Scientist: The site on our target, the flagellar protein FlbT from Rhodospirillales, has a conspicuous glutamate beside a patch of leucines and isoleucines.

The target sequence is: MPLKFTLRPGEKVIVNGAVIGRGEEPGSFYLFNKANFLRGREVMKEEKADTIEKKLYLIIQLIYLFPEDAPGNLEKFEIILAETMRHRPDSLTELTEVARLVHSGDYYRALKATAKLF

Our starting minibinder, 80 residues long, is: SKKEIEAVTLKAFIDVLLITKAFISADIHDVRVQMKRNGNKNDPKLSKRLKKLIKEKKKTQKKIKSKDKEYKKVEKEIEQ

A model of the two together, with the target as the first chain:
Amino acid sequence: MPLKFTLRPGEKVIVNGAVIGRGEEPGSFYLFNKANFLRGREVMKEEKADTIEKKLYLIIQLIYLFPEDAPGNLEKFEIILAETMRHRPDSLTELTEVARLVHSGDYYRALKATAKLF
Amino acid sequence: SKKEIEAVTLKAFIDVLLITKAFISADIHDVRVQMKRNGNKNDPKLSKRLKKLIKEKKKTQKKIKSKDKEYKKVEKEIEQ
């Protein structure tokens, strides 16, 4: 089934790295093909990423949004993941699940799982 | 290593700042459309909003340039 979404005034989404904002006319949108979709409010900004787990979110976000760069960003993910596990040994179960989701290509669920560590 | 984490972080920050700049550009567009729809009426709230957004865009671009310089320095240090 296609993904249906609406945008409130000023709201943005990112689809495969492209920023889409609302036009002057209200309406619904459909995504008829699989796409790497993220709402603007879900985007981690540079200024907010002040902990290692938020930096982990950033790298997963880039893998998701820019699939052409994914091999290089996956290498970066491994570096940041290892550091996050050292910093948060009490969260190894959760971080192992994040890694499983990333390695299986389920980047959106990996973002959600990472956000629970904030 | 510490230098590798720093390089990864800087590169990730640059890429996210490019997204931030695109968001600000979209907000500037929205404000300009609203100002055009108001015609000849001066709206101080829209004018203040536009000035703030332009300032934020300039700051974001300066951050990108600064982090790119820092990234290149750290990469050069790793290559040694």

How do they meet?

Colleague: The binder's first helix lies across that patch, while its second reaches the glutamate, target Glu46. Every structure and binding effect here comes from computation, with nothing measured.

Scientist: I only have budget for variants that improve binding. Does the binder with Phe23Met and Lys67His qualify?

Colleague: It qualifies; predicted binding goes up, making it the incumbent. Met23 keeps the phenylalanine's packing on target Lys12, Val19 and Gly40 but leaves Ile14. His67 gives up the lysine's salt bridge to target Glu46. These losses don't explain the gain.

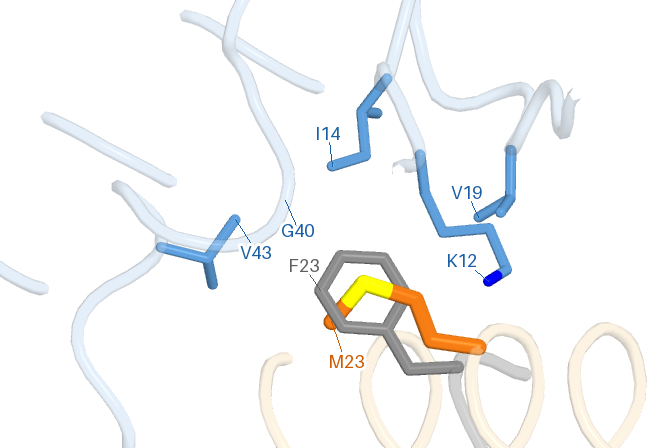
Phe23Met near target Lys12, Ile14, Val19 and Gly40, with the old side chain gray, the new one orange and target residues blue. These views use one predicted model apiece and draw its polar contacts as dashes; only those that persist from model to model count as bonds in the text.

Scientist: Is Leu17Gly with Ala26Gly a gain-of-affinity change?

Colleague: No, predicted affinity is about the same, so the incumbent stays. Gly17 loses the leucine's packing on target Glu46, and position 26 still only grazes target Lys12. Binder Lys63 loses its salt bridges to target Glu46 and Glu47, while binder Asp30 gains one to target Lys12, perhaps compensating.

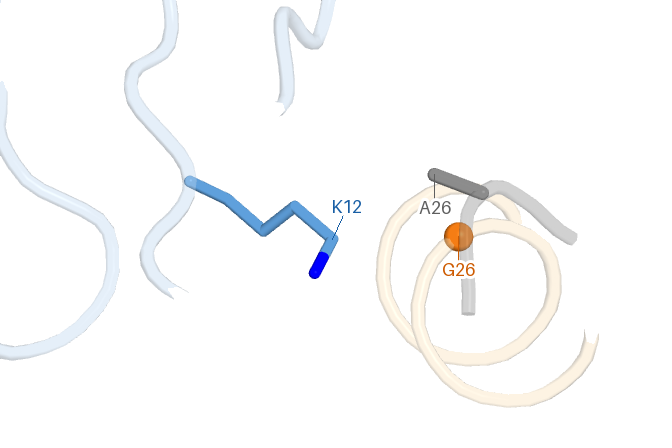
Ala26Gly beside target Lys12.

Scientist: What is the net effect of Ala12Leu, Phe13Leu and Asp15Tyr?

Colleague: A large net loss in predicted binding. Leu12 packs on target Leu58, Ile59 and Leu62, which alanine hardly reached, and Tyr15 adds contacts with target Phe66 and Asp69. Leu13, however, loses the phenylalanine's contact with target Leu58. The added contacts don't rescue the design, and no single mutation can be blamed.

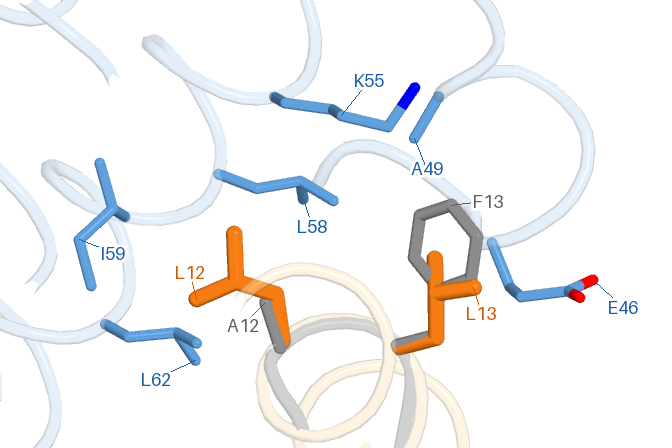
Ala12Leu and Phe13Leu near target Glu46, Leu58, Ile59 and Leu62.

Scientist: Do Val8Ser and Asp27Ser weaken or strengthen binding?

Colleague: They weaken it severely in the prediction, leaving no reliable bound structure. In the incumbent, Val8 nestles against target Ile59, Lys76, Ile79 and Ile80, and Asp27 forms a salt bridge with target Lys12. Small, polar serine plausibly replaces neither the hydrophobic packing nor the charge.

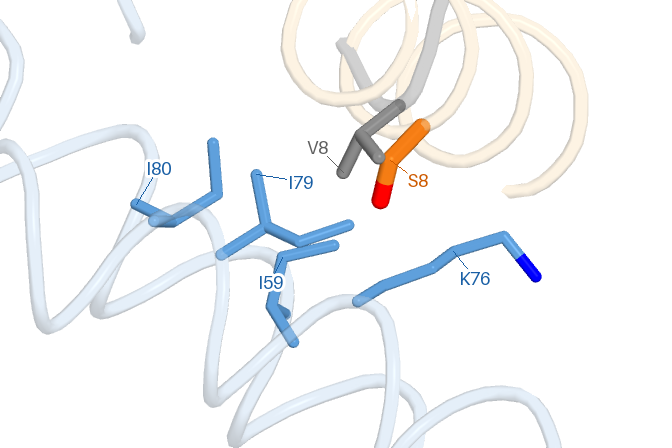
Val8Ser laid onto the incumbent's pose, near target Ile59, Lys76, Ile79 and Ile80.

Scientist: How would Glu4Gln, Leu17Val and Lys63Gly change engagement with the target?

Colleague: Predicted engagement weakens sharply. Position 4 had little contact to lose, and Val17 still rests on target Glu46. Gly63 removes the salt bridges to target Glu46 and Glu47, but those also vanished harmlessly in the second trial. Glycine might additionally loosen the second helix.

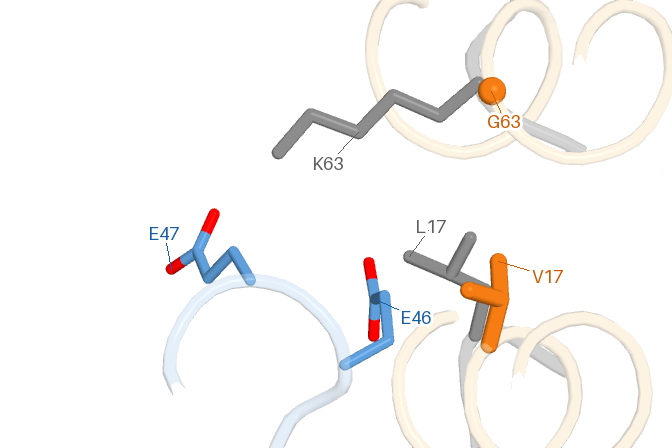
Leu17Val and Lys63Gly near target Glu46 and Glu47.

Scientist: Would I regret ordering Glu4Asp, Asp27Thr and Arg37His?

Colleague: Probably; predicted binding gets worse. Asp4 gains packing on target Ile79, but Thr27 loses the salt bridge to target Lys12, and His37 trades the one to target Glu24 for a hydrogen bond and packing. Weaker charge pairing may contribute, although binder Asp30 picks up target Lys12.

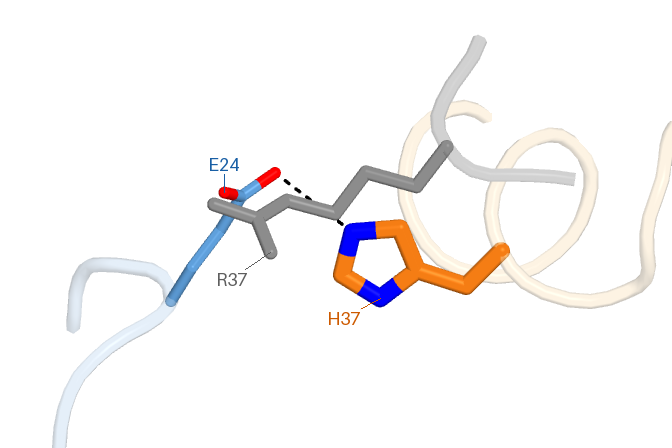
Arg37His beside target Glu24.

Scientist: Does Ser1Asn with Met23Phe and Ser47Lys earn a place in my budget?

Colleague: It doesn't; predicted binding is flat. Positions 1 and 47 make no lasting target contact in either form. Phe23 keeps target Val19 and Gly40, exchanging Lys12 for Ile14 and Val43. That surface seems to accept either hydrophobic side chain.

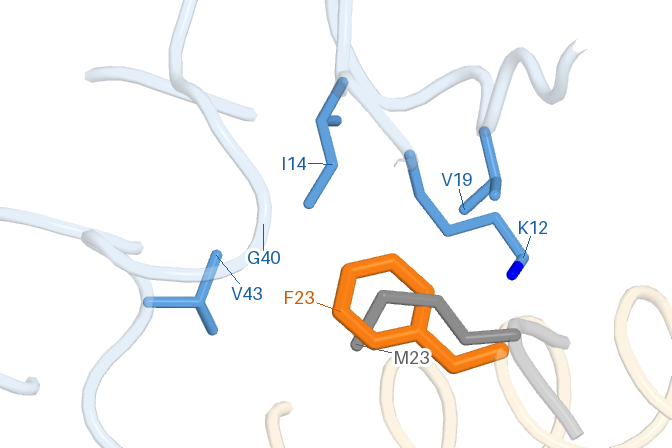
Met23Phe among target Lys12, Ile14, Val19, Gly40 and Val43.

Scientist: Do Ile5Val, Ala12Lys and Arg37Asn together raise affinity?

Colleague: No, predicted affinity falls steeply, and the model can't place the binder with confidence. The incumbent's Ile5 packs on target Glu83, and its Arg37 pairs with target Glu24. Its Ala12 faces target Leu58, Ile59 and Leu62, where burying a lysine's charge would probably be costly, though this trial doesn't isolate that.

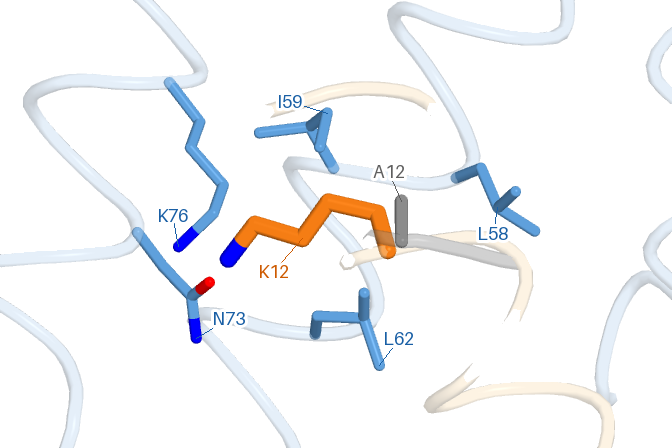
Ala12Lys laid onto the incumbent's pose, near target Leu58, Ile59, Leu62 and Lys76.

Scientist: What is the net result of Phe13Tyr, Asp15Gln and Met23Phe?

Colleague: Essentially no net effect is predicted. Tyr13 preserves the ring's packing on target Glu46 and Leu58 and adds a hydrogen bond to the backbone of target Ala49. Gln15 lies on target Leu62 as aspartate did, and Phe23 regains target Ile14. A new hydrogen bond may merely replace one with water.

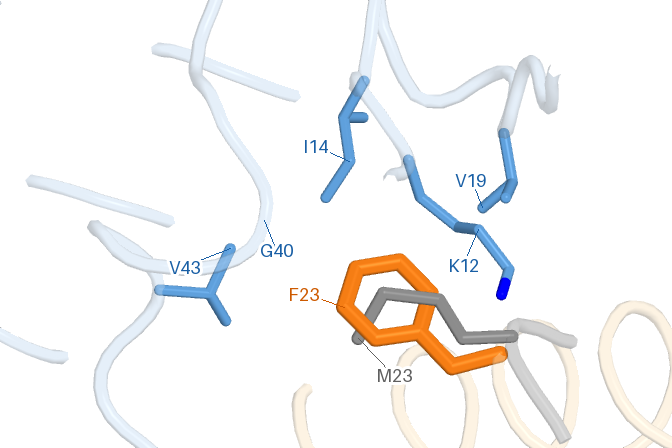
Met23Phe against target Lys12, Ile14, Val19 and Gly40.

Scientist: Do Asp15Trp and Val16Gln loosen or tighten binding?

Colleague: Neither; predicted binding is steady. Trp15 extends from target Leu62 to Phe66. Gln16 keeps target Lys45 and Leu58, leaves Leu62, and reaches Met44 and Glu46, hydrogen bonding to the latter's backbone. Both positions seem to have room, but the wider contact brings no evident benefit.

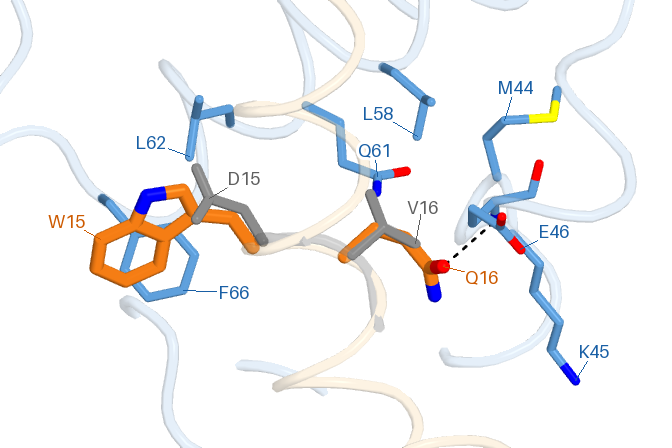
Val16Gln and Asp15Trp near target Lys45, Glu46, Leu58, Leu62 and Phe66.

Scientist: What would Lys11Asp and Leu17Lys do to engagement?

Colleague: They weaken it in the model. Both turn packing contacts into salt bridges, Asp11 with target Lys76 and Lys17 with target Glu46. Meanwhile binder Lys63 loses its bridges to target Glu46 and Glu47, and binder Asp15 leaves target Leu62. The new pairs may not repay the cost of shedding water.

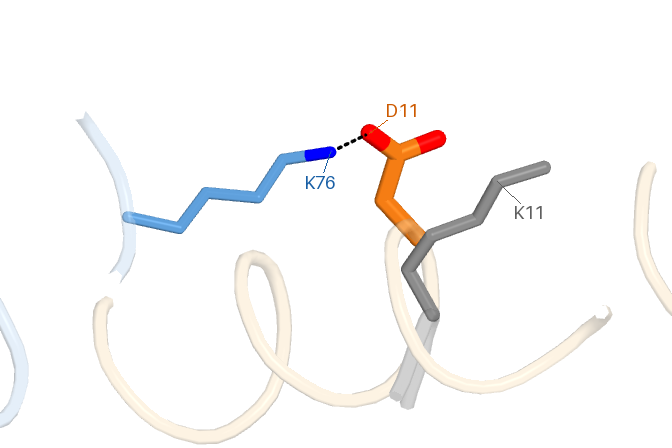
Lys11Asp beside target Lys76.

Scientist: Are Thr9Ile, Ala12Ile and Arg37Lys an order I'd regret?

Colleague: No, predicted binding improves, and this becomes the incumbent. Ile12 packs on target Leu58, Ile59, Leu62 and Ile80, a patch alanine scarcely touched. Ile9 stays on target Lys55, and Lys37 packs on target Glu24 without arginine's salt bridge. Filling the hydrophobic patch is a plausible cause. Leucine there accompanied a large loss, however, so shape or the companion mutations must matter too.

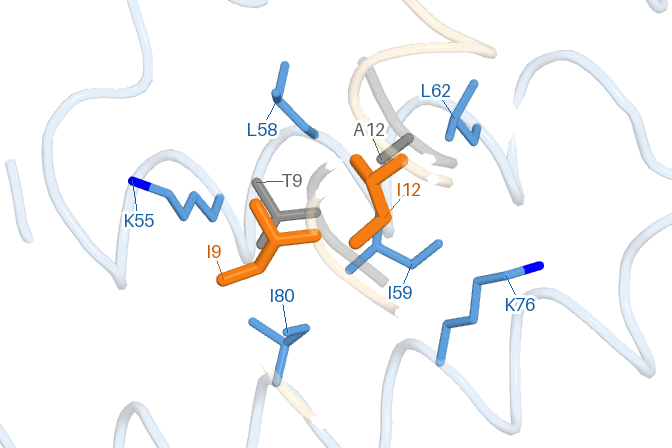
Ala12Ile and Thr9Ile near target Lys55, Leu58, Ile59, Leu62 and Ile80.

Scientist: On my budget, do Val16Tyr and Thr20Asp qualify?

Colleague: They don't; predicted binding goes down. Tyr16 leaves target Lys45 and Glu46 for Val43 and Gln61, making hydrogen bonds, while binder Ile12 loses target Ile80. Asp20 pairs with target Lys45, which threonine only brushed, but sits close to negatively charged Glu46. Repulsion or displacement by the bulky ring could be responsible.

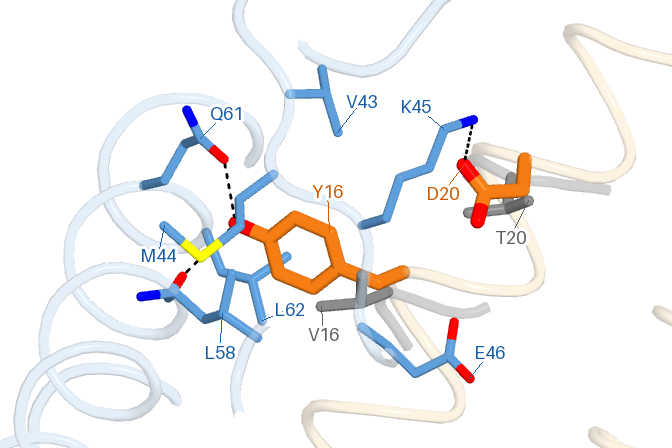
Val16Tyr and Thr20Asp near target Val43, Lys45, Glu46, Leu58 and Gln61.

Scientist: Is there an affinity gain from Lys11Arg, Phe13Leu and Asp27Asn?

Colleague: No, computed affinity is about unchanged. Arg11 packs more firmly on target Lys76, Leu13 loses target Lys55 and Leu58, and Asn27 swaps the salt bridge to target Lys12 for a hydrogen bond. So neither the ring at 13 nor the charge at 27 looks indispensable here.

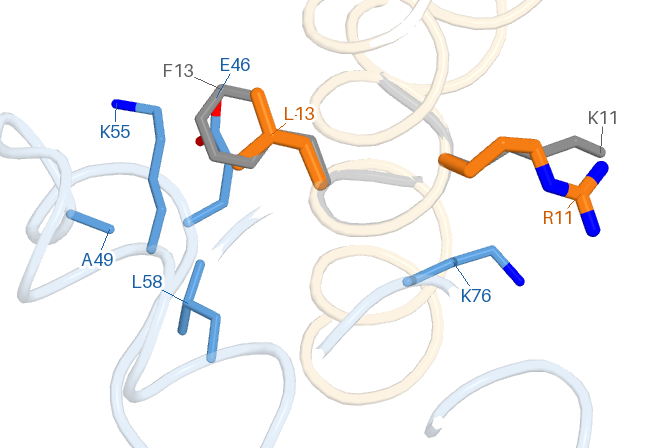
Phe13Leu and Lys11Arg near target Glu46, Lys55, Leu58 and Lys76.

Scientist: Where does binding end up with Glu4Val, Glu6Lys and Leu17Asn?

Colleague: With a predicted net gain, giving a new incumbent. Asn17 hydrogen bonds to target Glu46, where leucine only packed, and a neutral donor plausibly suits that carboxylate. Val4 just grazes target Ile79, and Lys6 has no stable contact. Removing the glutamates also makes the binder more positive, so asparagine can't take sole credit.

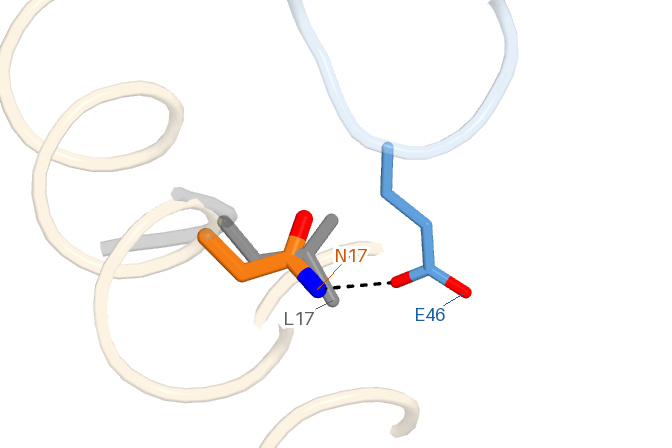
Leu17Asn beside target Glu46.

Scientist: Do Lys3Leu, Ala26Val and Asp30Phe weaken or strengthen the interaction?

Colleague: Neither; it holds steady in the prediction. Position 3 stays off the target, and Val26 adds target Gly21 to its contact with Lys12. Phe30 exchanges the salt bridge with target Lys12 for packing on Pro9, which may be an even trade.

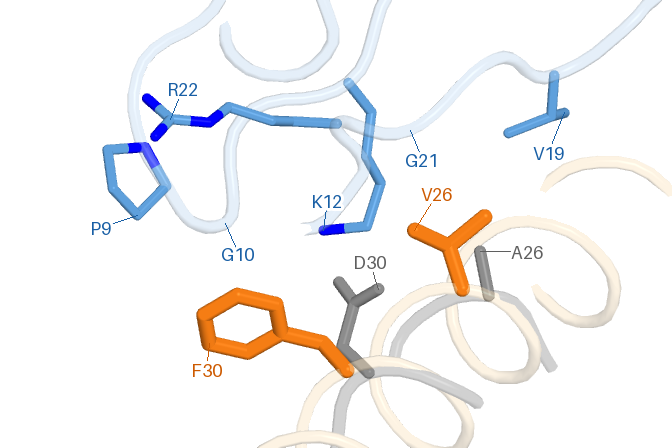
Ala26Val and Asp30Phe near target Pro9, Lys12 and Gly21.

Scientist: How would Phe13Leu, Asn17Tyr and Lys37Glu alter engagement?

Colleague: Predicted engagement is far weaker. Leu13 again loses target Lys55 and Leu58, though that was tolerated earlier. Tyr17 packs on target Glu46 without asparagine's hydrogen bond, and binder His67 loses its own bond there. Glu37 almost leaves target Glu24, perhaps repelled. Lost hydrogen bonds and like charges may add up.

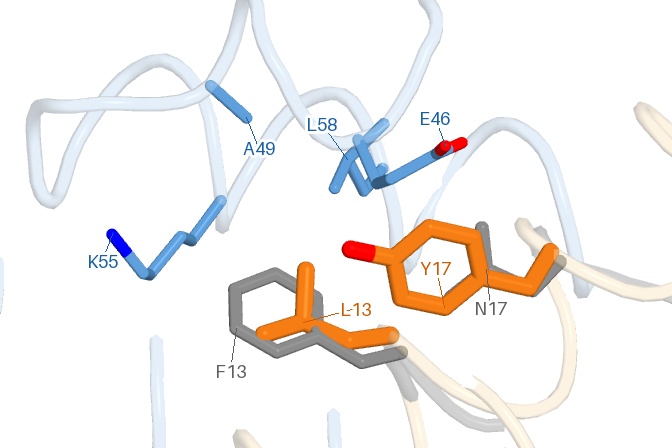
Phe13Leu and Asn17Tyr near target Glu46, Lys55 and Leu58.

Scientist: Which design comes out best overall?

Colleague: The incumbent carrying Glu4Val, Glu6Lys, Thr9Ile, Ala12Ile, Leu17Asn, Phe23Met, Arg37Lys and Lys67His. It is predicted to bind far better than the start, with a confidently modelled interface.

Its sequence is: SKKVIKAVILKIFIDVNLITKAMISADIHDVRVQMKKNGNKNDPKLSKRLKKLIKEKKKTQKKIKSHDKEYKKVEKEIEQ

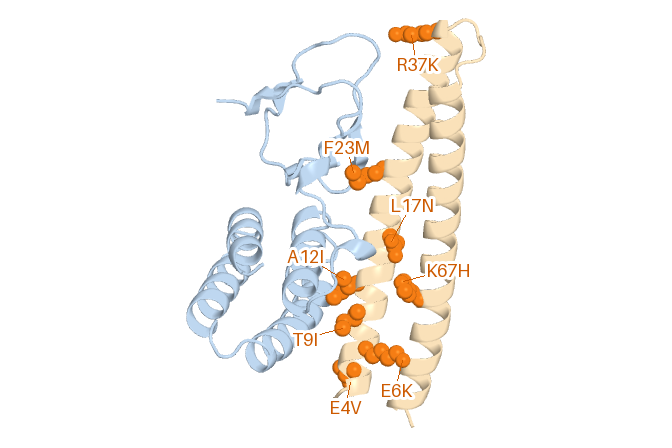
The final complex, with the target pale blue, the binder pale orange and the side chains that differ from the start as orange spheres.

Scientist: So what does this target want from a binder?

Colleague: The predictions favor branched hydrophobic side chains at binder positions 8 and 12, Val and Ile, covering target Leu58, Ile59, Leu62, Ile79 and Ile80. Binder Ile9, Phe13 and Val16 flank them, and Met or Phe at 23 suits target Val19 and Gly40.

Around target Glu46 they favor hydrogen-bond donors, binder Asn17 and His67, with binder Lys63 pairing with target Glu47. Binder position 27 fares best with Asp or Asn facing target Lys12, and 37 with Lys or Arg facing target Glu24.

They disfavor designs with serine at binder position 8, lysine at 12, glycine at 63, or acids at 20 and 37, near the target's glutamates. Because mutations came in groups, each preference is an inference, and extra contacts alone often bring no predicted gain.